Side-chain substitutions in a minibinder against a HicB antitoxin

The target is a HicB family antitoxin of a type II toxin-antitoxin system from Lentzea, possibly a single domain of it.

Target sequence: MSAAVHFESYSEGRANLKTLLDAAEQGRVATLRRDRHTAVVVDSDRMRHFLSSVVPSHASVVPENGGWSVFIPGLPVSADGNSFDEAITEMIDALREYAEDWQARLRDAPNHRENWGIVALIVLSTDEQLQAWLVG

Starting binder sequence: MSDIEILREIIEELIKEIIELLASLSEDDDKDYKKKAKRIKRLIKYVIFDLKELEKEEEKEAQ

Modelled complex:
């Protein structure tokens, strides 16, 4: 079984895209170099699983003002609801909006830049998976 | 890159959303006001978050 799959140029990567994708699906390390930068091709389910295991939410869900509030320390994302389930649903909506805002304009700001992992997790997860991430 | 420039862009969008919300409240069409109110609240949280970071940097320099 051969080692990692790597292509040294854009042209080689384009010509061998199937090989890159097959390697990623198999869980092999698949890389493509373009100029000074190297990209990694990773199966999305494997990436999501890894991120969920190393990027805990640290979410707090607390009763407040006759309802529930949800927040994640270190992120400008919070929500509330009249019930626990409503608060979680609102929080998932706020997280998806944050991920969109992050990709559109916040990713280079110093206090947001380091949140790539959380943003990637949000984008790669279903609502059910995000709910588990928030309460697990 | 300038984190002040990014903060300015967020504040400009916040002002735009507030103006549109006020216009929506004075018109017959109020079906979007809840979405605008949510957006406004979220943008305010980004502003507060960014301002607190700037305050921390000022405190570090004062020491």
């Amino acid at each position: 079984m051969s080692a990692a799959v790597h292509f040294e140029s854009y042209s080689e990567g384009r010509a061998n895209l199937k090989t890159l994708l097959d390697a990623a699906e198999q869980g092999r390390v698949a890389t493509l170099r373009r100029d000074r930068h190297t990209a990694v091709v990773v199966d999305s389910d494997r990436m999501r699983h890894f991120l969920s295991s190393v990027v805990p939410s640290h979410a707090s869900v607390v009763p407040e003002n006759g309802g529930w509030s949800v927040f994640i320390p270190g992120l400008p994302v919070s929500a509330d609801g009249n019930s626990f389930d409503e608060a979680i649903t609102e929080m998932i909506d706020a997280l998806r909006e944050y991920a969109e805002d992050w990709q559109a304009r916040l990713r280079d700001a110093p206090n947001h830049r380091e949140n790539w992992g959380i943003v990637a997790l949000i984008v790669l997860s279903t609502d059910e998976q995000l709910q588990a991430w928030l309460v697990g | 890159m300038s984190d002040i420039e990014i903060l300015r862009e967020i504040i400009e969008e916040l002002i735009k959303e507030i103006i549109e919300l006020l216009a929506s409240l004075s018109e017959d069409d109020d079906k979007d006001y809840k979405k605008k109110a949510k957006r406004i609240k979220r943008l305010i949280k980004y502003v507060i978050f960014d301002l607190k970071e700037l305050e921390k940097e000022e405190e570090k320099e004062a020491q």

All structures and outcomes described here are computational predictions, and none has been measured in an experiment.

The first variant, D50T, replaces a binder aspartate that hydrogen-bonds to target Asn111 and His112. The predicted verdict is a large gain. Thr50 only grazes those residues, but on the binder's first helix Leu7, Ile10 and Glu17 gain contacts with target Pro110, Ala109 and Arg105, respectively. The benefit may come from a better seating of that helix. D50T is carried forward.

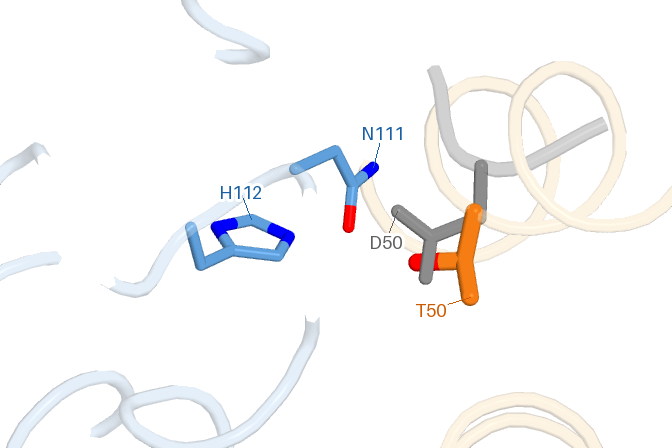
D50T beside target Asn111 and His112, with the old side chain gray, the new one orange and target residues blue. In every panel, a dashed line is a polar contact in that particular model; only those that persist from model to model count as bonds in the text.

E17R+E53S changes binder Glu17, salt-bridged to target Arg105, and Glu53, which rests against target Asn111. Versus the best design so far, this variant is predicted to be the weaker binder. Ser53 hydrogen-bonds to Asn111, but the backbone of binder Phe49 stops doing so, and Arg17 puts a positive charge beside Arg105. Repulsion is a plausible cause, though neither substitution is tested alone.

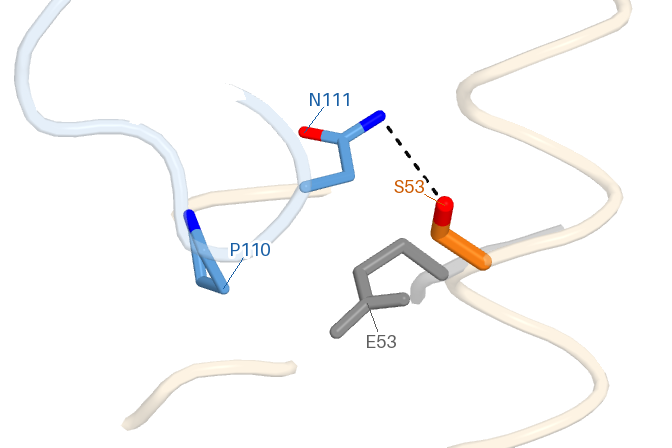
E53S with target Pro110 and Asn111.

Y46R+E53Y changes Glu53 again, along with binder Tyr46, which lies against target Pro76, Tyr98, Asp101 and Leu106 and hydrogen-bonds to Asp101. The prediction makes this pair a loser by a wide margin. Arg46 forms salt bridges with target Glu97 and Asp101 but leaves Leu106, while Tyr53 touches target Pro110 and Asn111. The Phe49 backbone bond is again lost. A charge may suit the partly nonpolar site around position 46 poorly, although Tyr53 could share the blame.

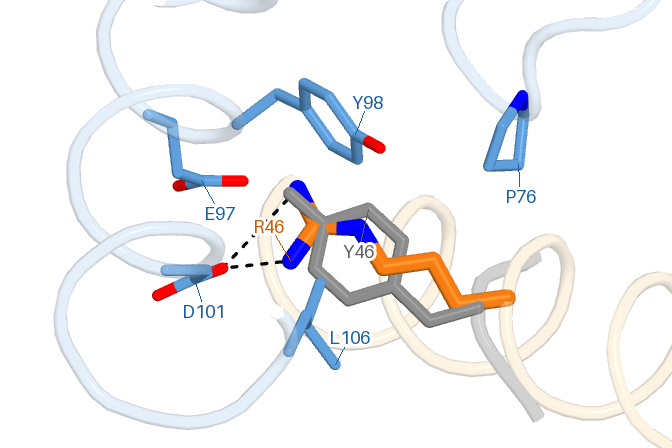
Y46R among target Pro76, Glu97, Tyr98, Asp101 and Leu106.

L7F+I10A alters binder Leu7, which touches target Pro110, and Ile10, which touches target Leu106 and Ala109. Modelled binding deteriorates. Phe7 additionally reaches target Asn111, but Ala10 makes no lasting contact, suggesting that bulk at position 7 cannot replace packing at position 10.

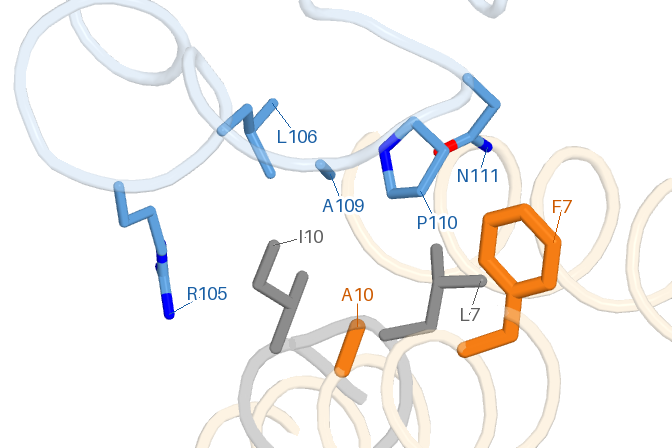
L7F+I10A with target Arg105, Leu106, Ala109, Pro110 and Asn111.

L14Y+E17H replaces binder Leu14, which only brushes target Arg105, and Glu17, which pairs with that arginine. The computed effect is to improve binding. Tyr14 packs against target Leu106, while His17 has no stable partner. Binder Glu9 now forms a salt bridge with Arg105, and Ile10 and Glu13 pack against it, which probably outweighs the lost ion pair. Both substitutions are kept.

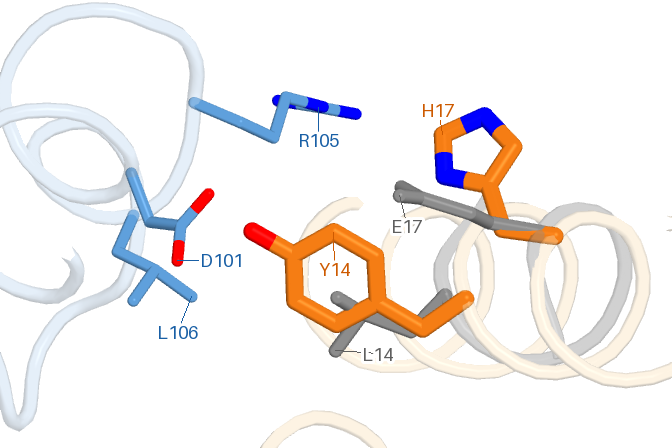
L14Y+E17H with target Asp101, Arg105 and Leu106.

E9D+R39Y shortens binder Glu9, paired with target Arg105, and replaces Arg39, which bridges target Glu97 and Asp101. Relative to the best design so far, the variant is expected to be a far poorer binder. No reliable bound arrangement emerges, so new contacts cannot be read. Removing a positive charge from an acidic patch is one likely contributor.

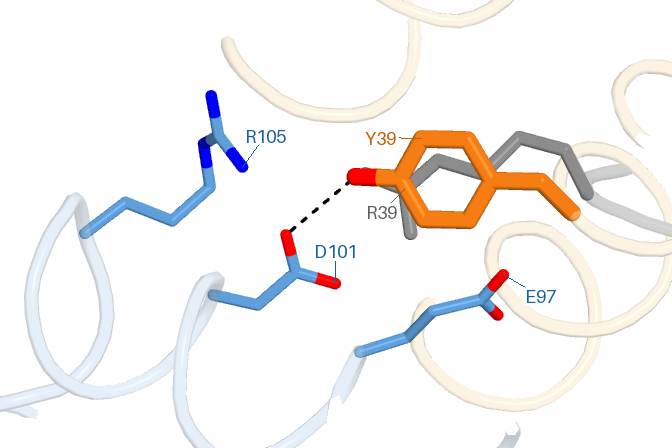
R39Y with target Glu97, Asp101 and Arg105.

Y46L removes the binder tyrosine that touches target Pro76, Tyr98 and Leu106 and hydrogen-bonds to Asp101. The computed verdict is a loss. Leu46 retains most of the packing but gives up Leu106 and the hydrogen bond. Binder Glu9 and Ile10 also disengage from target Arg105, so the cost may be partly indirect.

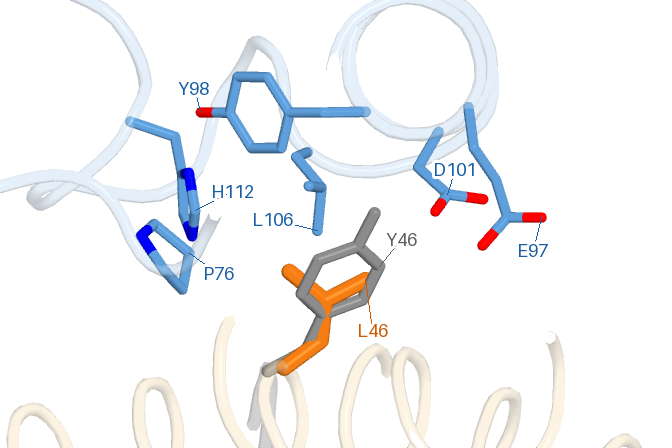
Y46L among target Pro76, Tyr98, Asp101 and Leu106.

I10E puts a charge where binder Ile10 lies against target Arg105 and Ala109. This variant is predicted to bind more weakly than the best design so far. Glu10 hydrogen-bonds to target Asn111 instead, and the salt bridges from binder Asp3 and Glu9 to target Arg113 and Arg105 disappear. Position 10 appears to need nonpolar bulk.

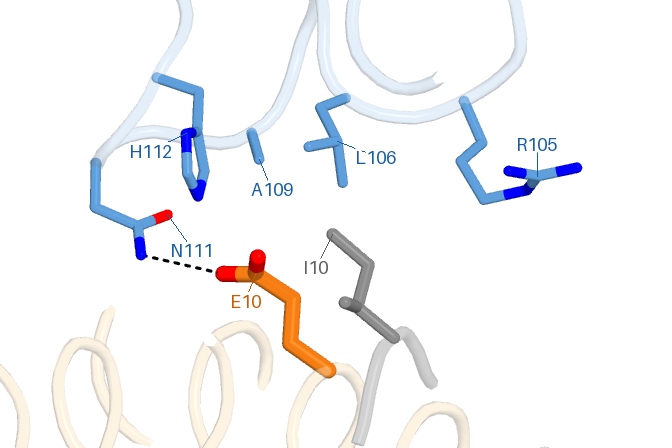
I10E with target Arg105, Leu106, Ala109 and Asn111.

H17K+T50D changes two binder residues that lack steady target contacts. In the model, the pair is a winner. Lys17 still has no regular partner, while Asp50 recovers its hydrogen bonds to target Asn111 and His112. Binder Tyr14 gains a hydrogen bond to target Asp101, and Ile6 and Ile10 add packing. Since removing Asp50 helped earlier, either its value depends on the surrounding sequence or Lys17 supplies the benefit. Both substitutions are carried forward.

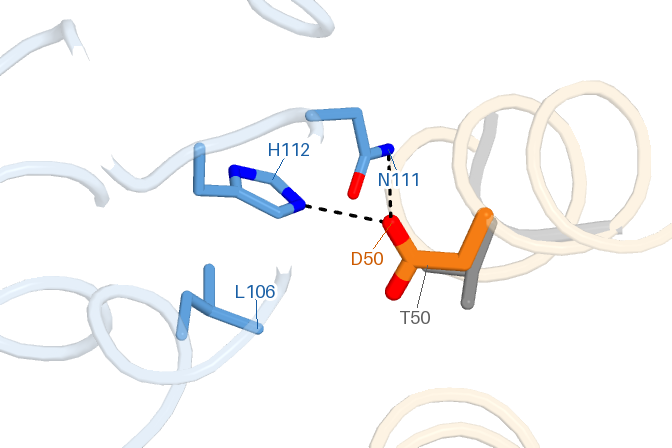
T50D with target Leu106, Asn111 and His112.

E13L+Y46F removes the binder carboxylate paired with target Arg105 and the tyrosine hydroxyl bonded to target Asp101. Predicted binding deteriorates sharply. Leu13 still touches Arg105, and Phe46 lies against target Pro76, Tyr98, Leu106 and His112, but both polar links are gone. Binder Glu9 and Ile10 also release Arg105, so a looser hold on that arginine may explain much of the loss.

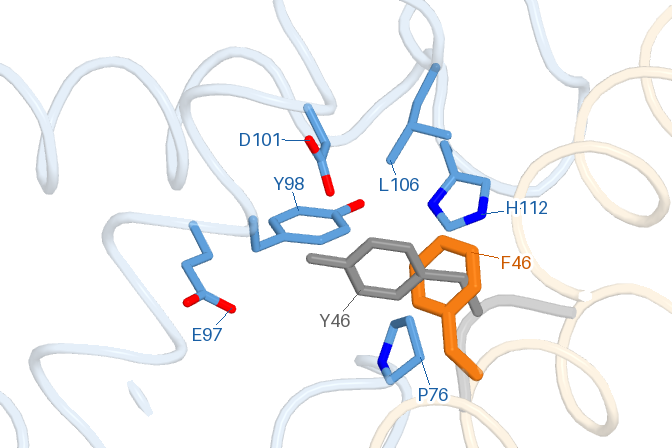
Y46F among target Pro76, Tyr98, Asp101, Leu106 and His112.

L7F+D50S replaces binder Leu7, next to target Pro110, and Asp50, bonded to target Asn111 and His112. The expected effect is to reduce binding. Phe7 adds contact with Asn111, which Ser50 hardly reaches, and binder Asp3 loses its salt bridge to target Arg113. Both variants containing Phe7 fare worse, but neither isolates it.

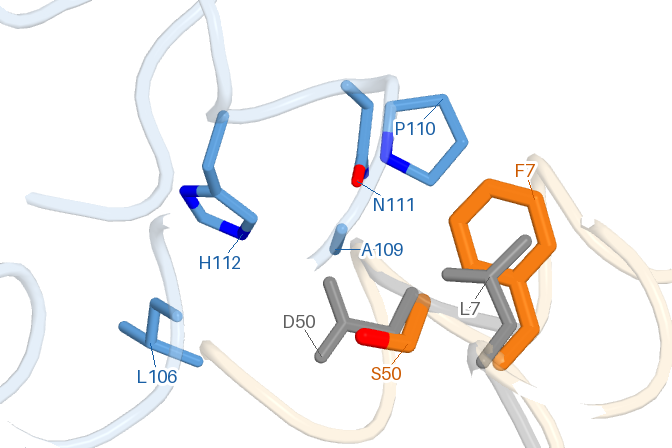
L7F+D50S with target Pro110, Asn111 and His112.

I10K+R42Q changes binder Ile10, packed against target Arg105, Leu106 and Ala109, and Arg42, salt-bridged to target Glu90, Asp93 and Glu97. Together they make a poorer binder in the prediction. Lys10 bonds to the Arg105 backbone and pairs with target Asp108, while Gln42 bonds to the backbone of target Pro76. These links apparently fail to repay the lost packing and charge pairing.

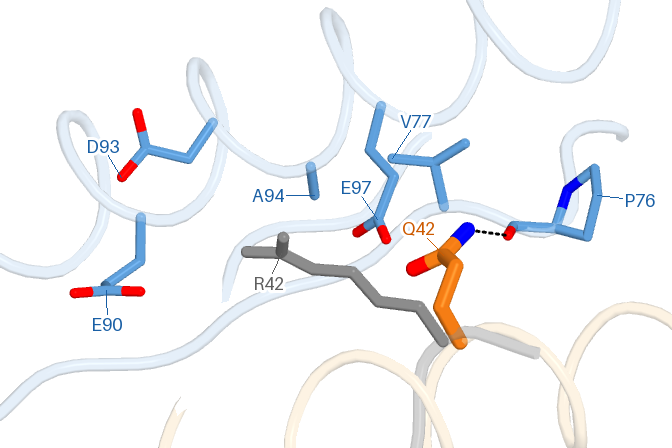
R42Q with target Pro76, Glu90, Asp93 and Glu97.

I6V trims a binder side chain that touches target Asp108 and Ala109. The predicted verdict is neutral. Val6 keeps only the Asp108 contact, suggesting that the other matters little. The design retains Ile6.

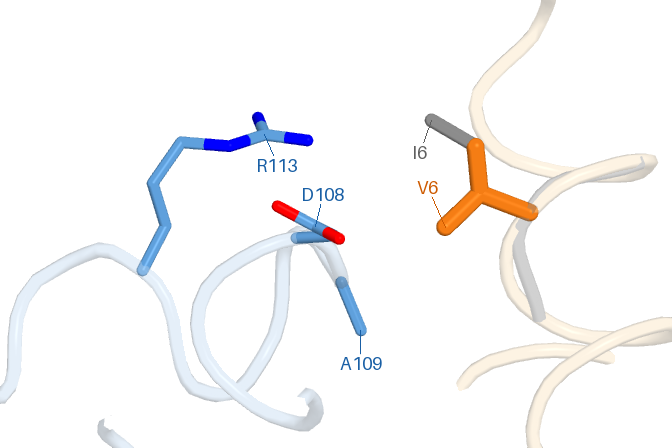
I6V with target Asp108, Ala109 and Arg113.

D50E lengthens the binder carboxylate side chain bonded to target Asn111 and His112. Versus the best design so far, this is predicted to be a much weaker binder. Glu50 keeps both bonds, yet binder Glu9 and Ile10 lose contact with target Arg105. Accommodating the extra methylene may displace the first helix from the target.

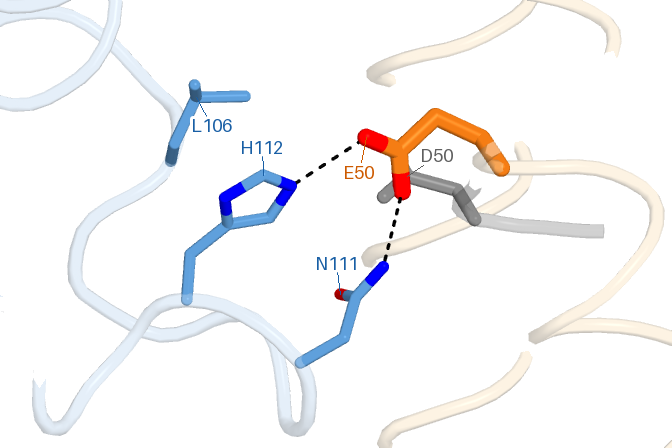
D50E with target Leu106, Asn111 and His112.

Y46L is now made in the design carrying Lys17 and Asp50, where binder Tyr46 still touches target Pro76, Tyr98, Asp101 and Leu106. This time it counts as neutral for predicted binding. Leu46 touches only Pro76 and Leu106. The bond that binder Tyr14 has acquired to Asp101 may make the one from Tyr46 dispensable, showing how a substitution's effect can depend on its neighbors. Tyr46 stays.

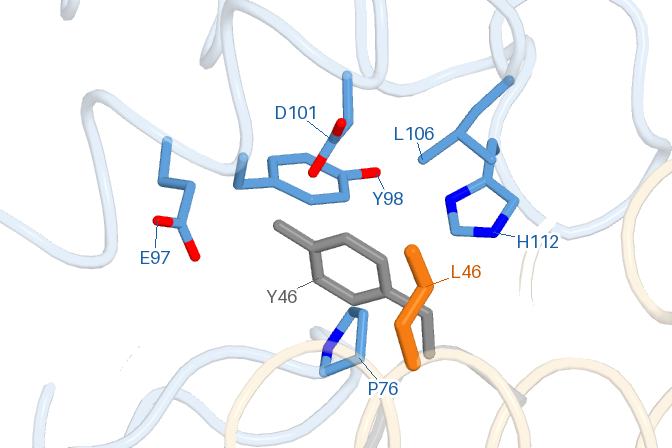
Y46L with target Pro76, Tyr98, Asp101 and Leu106.

D3P+R39N replaces binder Asp3, which touches target Pro110 and pairs with Arg113, and Arg39, which pairs with target Glu97 and Asp101. Computed binding falls steeply. Pro3 keeps only the Pro110 contact, and Asn39 has no lasting partner. Binder Arg42 picks up Asp101, but this seems insufficient to offset the lost salt bridges, which include that of binder Glu9.

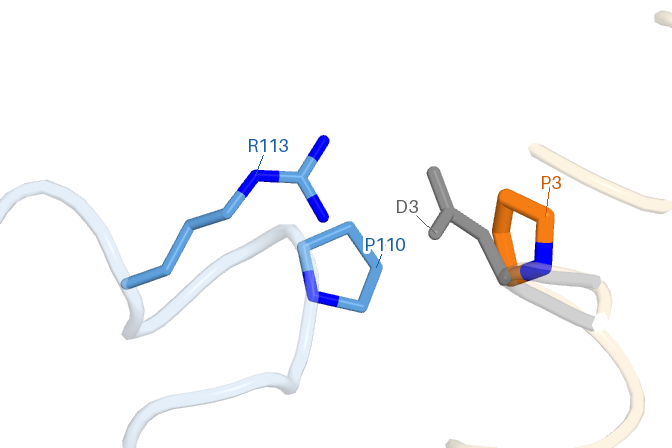
D3P with target Pro110 and Arg113.

R39N+D50Q neutralizes binder Arg39, paired with target Glu97 and Asp101, and Asp50, bonded to target Asn111 and His112. The modelled effect is to reduce binding greatly. The binder cannot be placed with confidence, so contacts offer no explanation. Every variant lacking Arg39 fares far worse, which suggests that it matters, although each carries a second substitution.

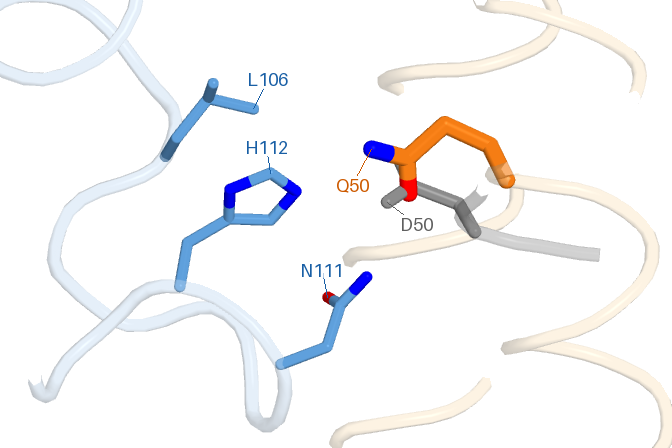
D50Q with target Leu106, Asn111 and His112.

The best design overall is the one produced by H17K+T50D. It differs from the start only by L14Y+E17K, has a confidently modelled interface and is predicted to bind far better.

Final binder sequence: MSDIEILREIIEEYIKKIIELLASLSEDDDKDYKKKAKRIKRLIKYVIFDLKELEKEEEKEAQ

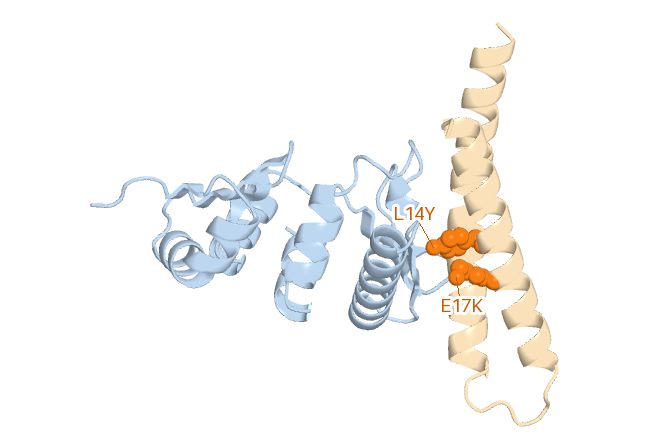
The final complex, with the target pale blue, the binder pale orange and the side chains changed by L14Y+E17K as orange spheres.

The predictions favor a binder that complements two differently charged regions of the target. On the binder's second helix, basic Lys38, Arg39 and Arg42 meet target Glu90, Asp93, Glu97 and Asp101. On its first helix, acidic Glu9 and Glu13 hold target Arg105, and Asp3 pairs with target Arg113. Nonpolar binder residues Ile6, Leu7 and Ile10 cover the target stretch from Arg105 to Pro110, while Tyr14 and Tyr46 combine packing against target Leu106 with hydrogen bonds to Asp101. Binder Lys45 bonds to target Ser78, and Phe49 and a short side chain at position 50, aspartate in the final context, face target Asn111 and His112.

Valine at binder position 6 and leucine at 46 appear tolerable in the final design. The predictions disfavor a charge at position 10 and a longer side chain at 50. On the weaker evidence of paired substitutions, they also argue against shrinking Ile10, placing arginine at 17 or 46, or removing the charges of Glu13, Arg39 and Arg42.